# Design review: a minibinder against a Thermus thermophilus type II secretion system protein

The binder covered a patch of strands and loops on its target, a type II secretion system protein from Thermus thermophilus. The strands offered leucine and methionine side chains, while the surrounding loops presented arginines, small polar residues, another leucine and exposed backbone.

Target sequence: MYDPLSDAVSRTEGYLKQVRAKAMATTSAYRVSVNGNRLEAAYAGTCRSPSFTPDPALQMELPQGVSAALTPGGAALCFTSRGLLMLLNGGSYTGEPILTLRDTPGRSKALKLLLGGGVVRQ

The starting design was a helical minibinder of 86 residues that met this surface with its second and third helices.

Starting sequence: DIEEIEERILDKLDRADREVMENMNGDYRGYLERYLRDAREEIKDGSRASLRRARHIIRELIDLVDYLYEKYGNDELRKIRRNLSD

Computed backbone of the complex, before any changes:
Amino acid sequence: MYDPLSDAVSRTEGYLKQVRAKAMATTSAYRVSVNGNRLEAAYAGTCRSPSFTPDPALQMELPQGVSAALTPGGAALCFTSRGLLMLLNGGSYTGEPILTLRDTPGRSKALKLLLGGGVVRQ
Amino acid sequence: DIEEIEERILDKLDRADREVMENMNGDYRGYLERYLRDAREEIKDGSRASLRRARHIIRELIDLVDYLYEKYGNDELRKIRRNLSD
Repeated sequence: MYDPLSDAVSRTEGYLKQVRAKAMATTSAYRVSVNGNRLEAAYAGTCRSPSFTPDPALQMELPQGVSAALTPGGAALCFTSRGLLMLLNGGSYTGEPILTLRDTPGRSKALKLLLGGGVVRQ
Repeated sequence: DIEEIEERILDKLDRADREVMENMNGDYRGYLERYLRDAREEIKDGSRASLRRARHIIRELIDLVDYLYEKYGNDELRKIRRNLSD
């Protein structure tokens, strides 16, 4: 039986691993931004570069009825050229970033992002 | 003098590496050591391409140290940051 939320979790894990792998393969920093039902990637020389270039090959739409939000809000993820994870625009947040997927009825599932670049389902 | 600049950078990296080895704990120590090792290897290679790669590695390392300081507040990271600055 198809479950859009579970499908979204699996696809998001795959997407994050794909972006991380591209950062390492291209020796570039890759930023991942969350925009409602879409994840978008952009690259730069380093994670704190003043501007990033979008990578249109690394966009992912979530299944209909599923949206994503990053904790803290307004932040973005960034994989370094060596596959480490930094949090951009995280303000005073000191925890690990959380990517929450939520469906229309209000069910949610979350992914925790680790400094080493790993993704852990919660 | 290019050789003098390279030796000064290597000396700064050696000091940062000692700070990491002597004063750091936890998951991120190994990551800092990897960045320092990679930068040192490129500088010792000394070709123009290797020096550009070393510059990039050091810029990423600076970003990482700043991020880790923001996250953990470990004052030893500030010492490392100063050693990496020109």

Every structure and binding outcome described here was predicted by computation, and none was measured. Each variant was built from, and compared with, the best design up to that point, called the working design.

## 1. Y35K/E60Q/L68M

Binder Y35, on helix 2, hydrogen-bonded to target T80 and lay against R82. On helix 3, E60 hydrogen-bonded to target S81 and its backbone, and L68 touched target L115. Here the replacements sharply lowered predicted binding. No reliable complex emerged, so lost hydrogen bonds were only a possible cause. The starting design was retained.

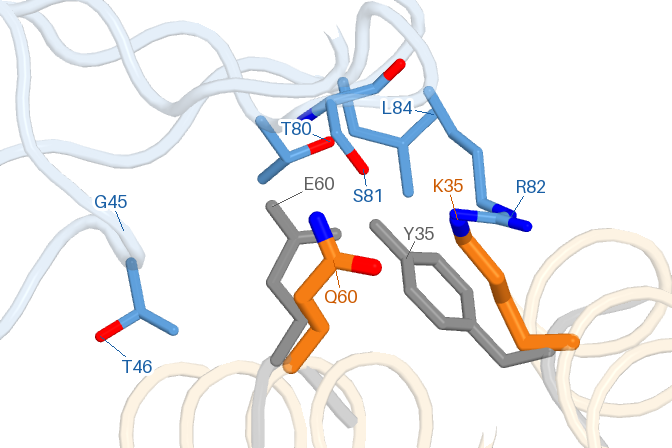
E60Q and Y35K overlaid on the earlier pose near target T80, S81 and R82, with old side chains gray, new ones orange and target residues blue. Dashes in these pictures mark polar contacts in a single prediction; the discussion ignores those that don't recur across predictions.

## 2. Y31W/R34K/I57F

Binder Y31, on helix 2, rested against target L84, L115 and G116. Target R82 was grazed by binder R34 and met more fully by I57 of helix 3. These replacements likely disfavored complex formation, by a wide margin. W31 kept the same partners, but K34 put a positive charge near target R82, F57 shifted to target T27, and binder D38 stopped lying against R82. Disruption around that arginine plausibly contributed.

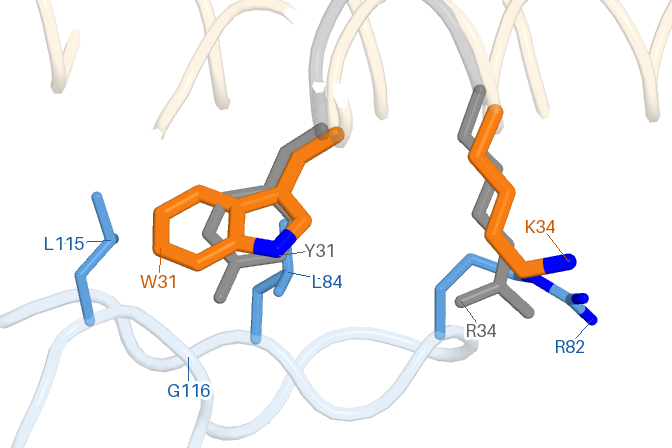
Y31W and R34K beside target R82, L84, L115 and G116.

## 3. Y31W/D38Y/K71H

Binder Y31 covered the target's leucine patch, D38 formed a salt bridge with target R82, and K71, on helix 3, hydrogen-bonded to the backbone of target T94 and G95. Predicted affinity was severely compromised. The binder could not be placed with confidence. Losing the salt bridge, shortening the side chain at 71 or adding bulk at 31 could each have mattered.

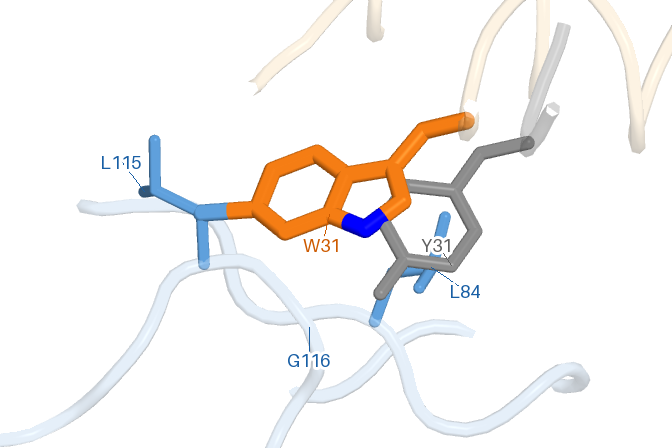
Y31W with target L84, L115 and G116.

## 4. E60L/Y67D/K71I

Along helix 3, binder E60 bonded to target S81, Y67 lay across target M86 and L87, and K71 reached the target's loop backbone. This form of the binder was predicted to grip far less tightly. Its pose was uncertain, but leucine and isoleucine side chains cannot hydrogen-bond, and aspartate seemed a poor match for a nonpolar surface.

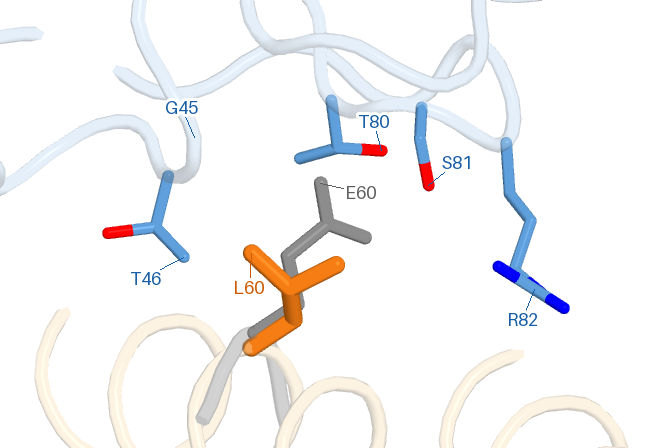
E60L overlaid on the earlier pose near target T46, T80 and S81.

## 5. R59Q/L64Q/Y67R

Binder R59 brushed target T46, while L64 and Y67 covered target strand residues L84, M86 and L87. Here the changes greatly lowered modelled binding. No dependable structure resulted. Putting polar side chains over the hydrophobic strand was the likely cost.

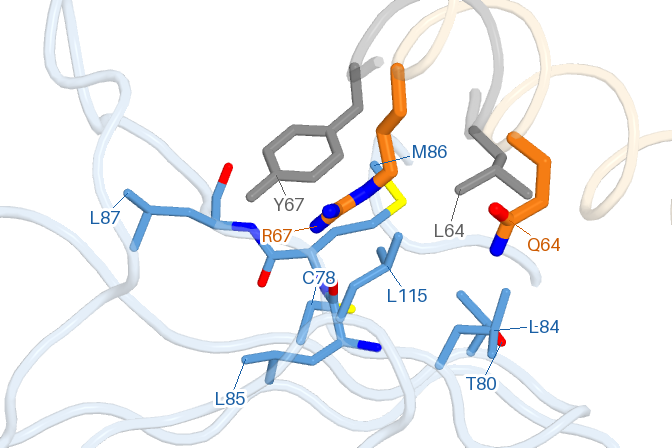
Y67R and L64Q overlaid on the earlier pose near target L84, M86 and L87.

## 6. Y28L/R34Q/R59D

Binder Y28, R34 and R59 made only glancing contact with target L115, R82 and T46, respectively. Replacing them likely left complex formation about unaffected, and the variant was not adopted. L28 and D59 stayed marginal, and Q34 had no steady partner. Binder D38, E60 and D63 lost packing against target R82, T46 and M86, respectively, which suggested some slack in those contacts.

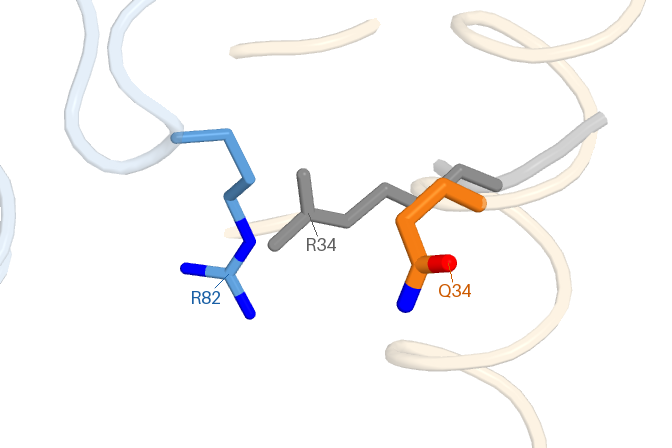
R34Q beside target R82.

## 7. Y28F/Y35G/E60A

Binder Y28 skimmed target L115, while Y35 and E60 hydrogen-bonded to target T80 and S81, respectively. Computed affinity was heavily compromised, and no trustworthy pose was found. Glycine and alanine removed the bonding side chains, and glycine may also have loosened helix 2.

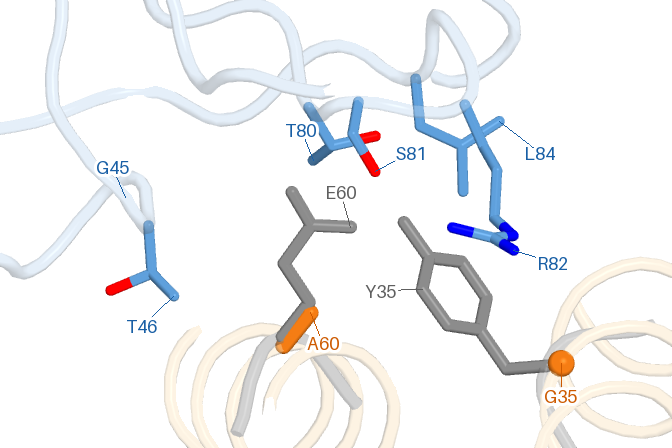
E60A and Y35G overlaid on the earlier pose near target T80, S81 and R82.

## 8. E60M/D63F/K71L

Binder D63 hydrogen-bonded to target T46 and the R48 backbone, and touched R48 and M86. Binder E60 and K71 bonded to the target's S81 and T94 loops. This form was expected to grip the target much less tightly. The contacts could not be resolved, but making all three positions nonpolar probably stripped helix 3 of polar anchoring.

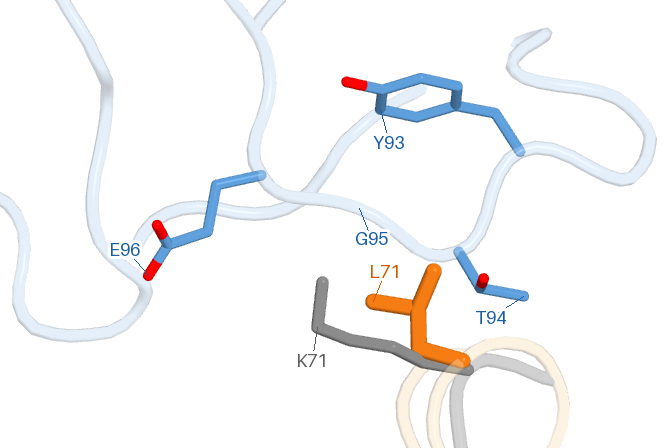
K71L overlaid on the earlier pose near target Y93, T94, G95 and E96.

## 9. R34M/D63V/K71R

Binder R34 grazed target R82, D63 bonded to target T46 and R48, and K71 bonded to the backbone of target T94 and G95. Here the replacements raised predicted binding, and the variant became the working design.

M34 settled against target R82, and V63 traded hydrogen bonds for packing with target T46, R48 and M86. R71 kept the backbone bonds and also leaned on T94, while binder R59 gained contact with target T46. Exchanging a like charge near R82 for a flexible nonpolar chain may have helped, although no replacement was tested alone.

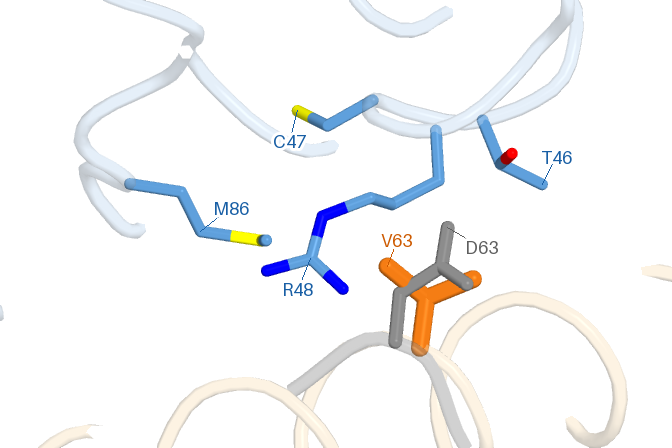
D63V with target T46, C47, R48 and M86.

## 10. Y31M/H56I/E60Y

Binder Y31 sat on the leucine patch, H56 of helix 3 hydrogen-bonded to the backbone of target G45, and E60 bonded to target S81. The combination likely disfavored complex formation strongly. There was no reliable pose to inspect, but isoleucine could not preserve the G45 bond, and tyrosine probably fitted the glutamate's site poorly.

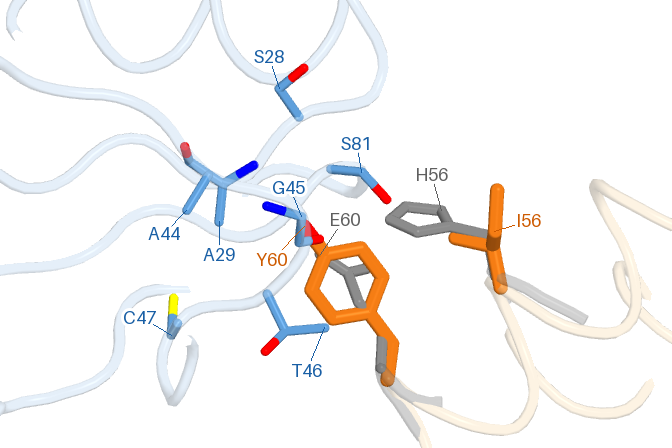
E60Y and H56I overlaid on the earlier pose near target G45, T46 and S81.

## 11. Y28K/M34E/Y67F

Binder Y28 skimmed target L115, and M34 rested on target R82. In the working design, Y67 both covered target M86 and L87 and hydrogen-bonded to the L87 backbone. Predicted affinity was compromised. F67 kept the packing but, lacking a hydroxyl, lost the bond, and E34 hardly reached R82 despite its opposite charge. Either loss might have outweighed the closer contact of K28 with L115.

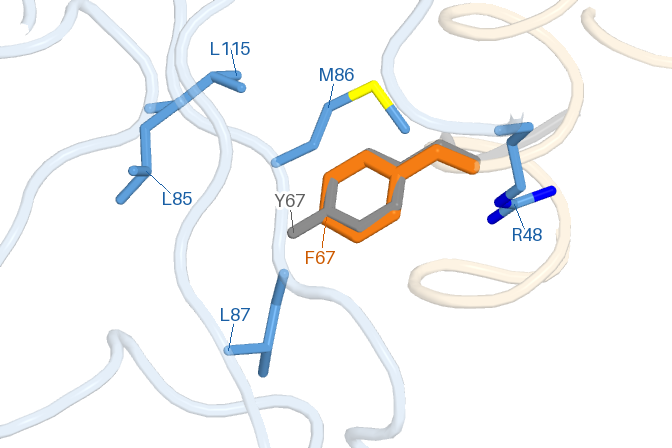
Y67F near target M86 and L87.

## 12. M24N/Y31F/E76I

Binder M24, in a loop, and E76, on helix 4, had no steady target contact, whereas Y31 met target L84, L115 and G116. This form was predicted to grip about as tightly and was not carried forward. F31 kept the same partners, suggesting that the hydroxyl was dispensable. The other two positions remained unengaged.

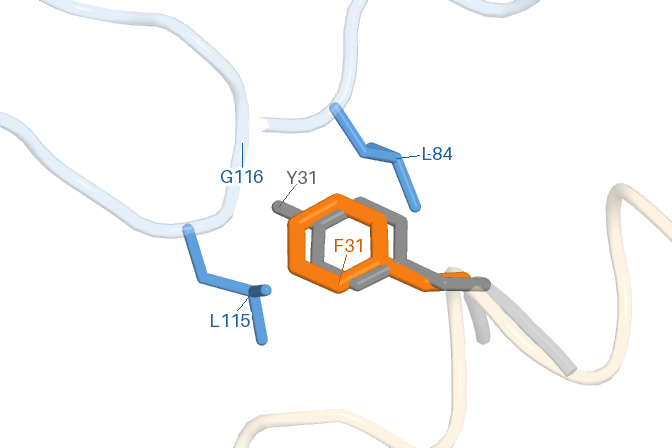
Y31F against target L84, L115 and G116.

## 13. E4R/Y31F/A39G

Binder Y31, on the leucine patch, was replaced alongside E4 of helix 1 and A39 of helix 2, neither in steady contact with the target. Here the changes kept modelled binding roughly steady, and the working design stood. R4 and G39 gained no partners, and F31 again preserved the packing, as expected if the ring did the work.

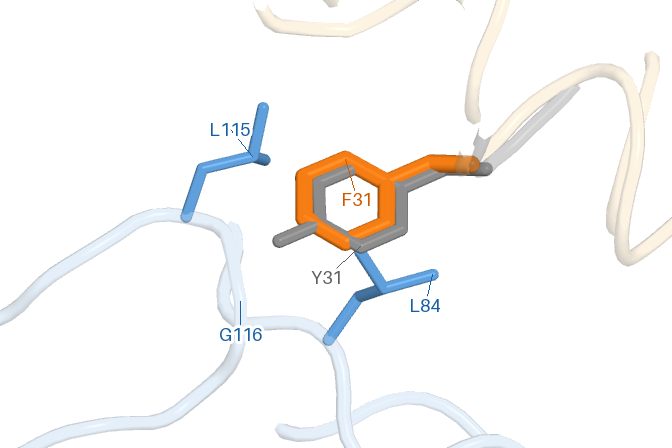
Y31F beside target L84, L115 and G116.

## 14. E60M/Y67R/R71I

Binder E60, Y67 and R71 hydrogen-bonded to the target backbone at S81, at L87, and at T94 and G95, respectively. Their replacement likely disfavored complex formation to a large degree. No credible pose remained. As in variant 4, the probable cause was lost hydrogen bonding combined with a charge over the nonpolar strand.

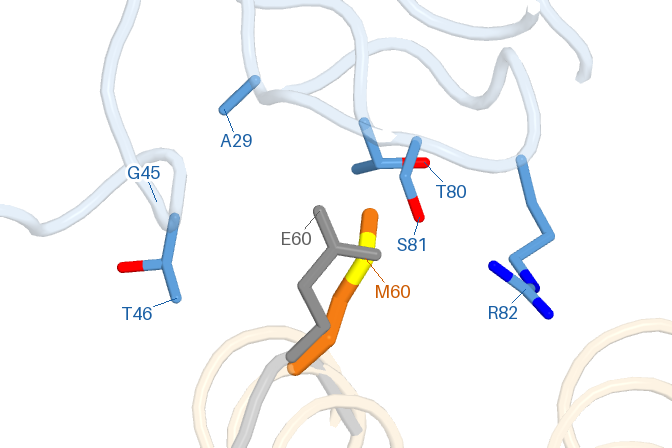
E60M overlaid on the earlier pose near target T46, T80 and S81.

## 15. Y28H/A54G/D66E

Binder Y28 lightly touched target L115. On helix 3, A54 had no steady partner and D66 just reached target R48. Predicted affinity was improved, and this became the working design.

H28 and E66 remained marginal, and G54 made no steady contact. Elsewhere, binder R71 gained a hydrogen bond to the backbone of target Y93, while binder R59 lost its packing with target T46. A small shift in seating was possible, but contacts at the replaced positions did not explain the gain.

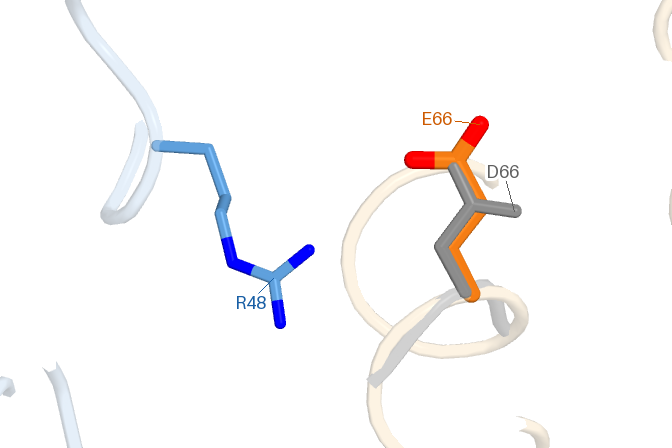
D66E beside target R48.

## 16. M21E/Y31F/D75E

Binder M21 of helix 1 and D75 of helix 4 lacked steady target contacts, and Y31 still covered the leucine patch. This form was computed to grip about as tightly, so the working design was kept. E21 and E75 found no partners, and F31 once more matched the tyrosine's contacts, consistent with their shared ring shape.

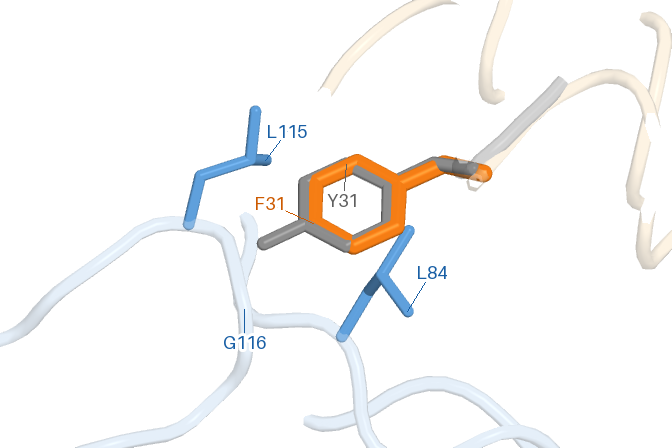
Y31F with target L84, L115 and G116.

## 17. V63D/R71K/K79R

Binder V63 lay against target R48 and M86, R71 bonded to the backbone of target Y93, T94 and G95, and K79 of helix 4 had no steady partner. Predicted affinity was essentially unaltered, and the variant was not adopted.

D63 regained its bond to target T46 but lost contact with M86. K71 touched T94 and bonded only to G95, R79 stayed unengaged, and binder D38 lost packing with target R82. Tolerance of these two reversions hinted that R34M had mattered in variant 9, though the changed background left that unproven.

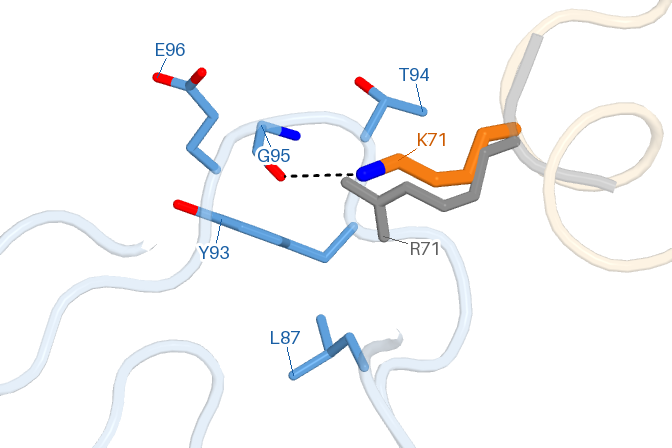
R71K near target Y93, T94 and G95.

## The resulting design

The best design overall was variant 15, carrying Y28H/R34M/A54G/D63V/D66E/K71R. It was predicted to bind better than the start, with a confidently modelled interface.

Final sequence: DIEEIEERILDKLDRADREVMENMNGDHRGYLEMYLRDAREEIKDGSRASLRRGRHIIRELIVLVEYLYERYGNDELRKIRRNLSD

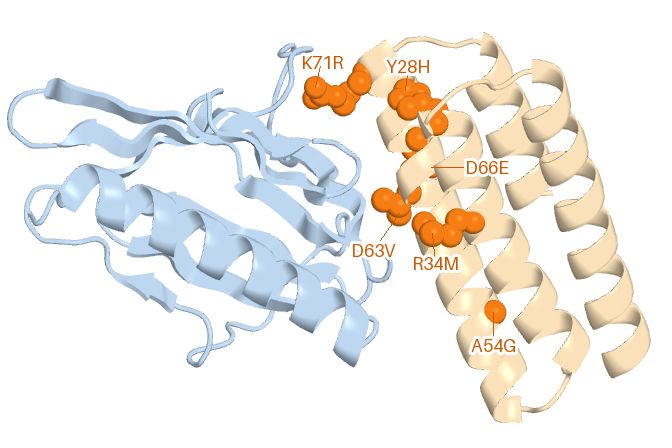
The whole final complex, with the target pale blue, the binder pale orange and side chains that differ from the start as orange spheres.

## What this target wants from a binder

The predictions favored hydrophobic cover for target L84, M86, L87 and L115. The binder supplied it with tyrosine or phenylalanine at 31, leucine at 64 and tyrosine at 67, whose hydroxyl also reached the L87 backbone.

Around that core, they favored hydrogen-bonding side chains: binder Y35 for target T80, H56 for target G45, E60 for target S81, and arginine or lysine at 71 for the target's G95 loop. In the best design, target R82 was surrounded by binder M34, Y35 and I57 with a salt bridge from D38, and target R48 paired with binder E70. Binder position 63 accepted valine or aspartate.

The predictions argued against replacing E60, putting polar or charged residues at 64 or charges at 67, and using tryptophan at 31 or aliphatic residues at 71. They also disfavored removing Y35 or D38, or bringing positive charge close to target R82. All of these changes came in combination with others, so their individual costs remained inferences.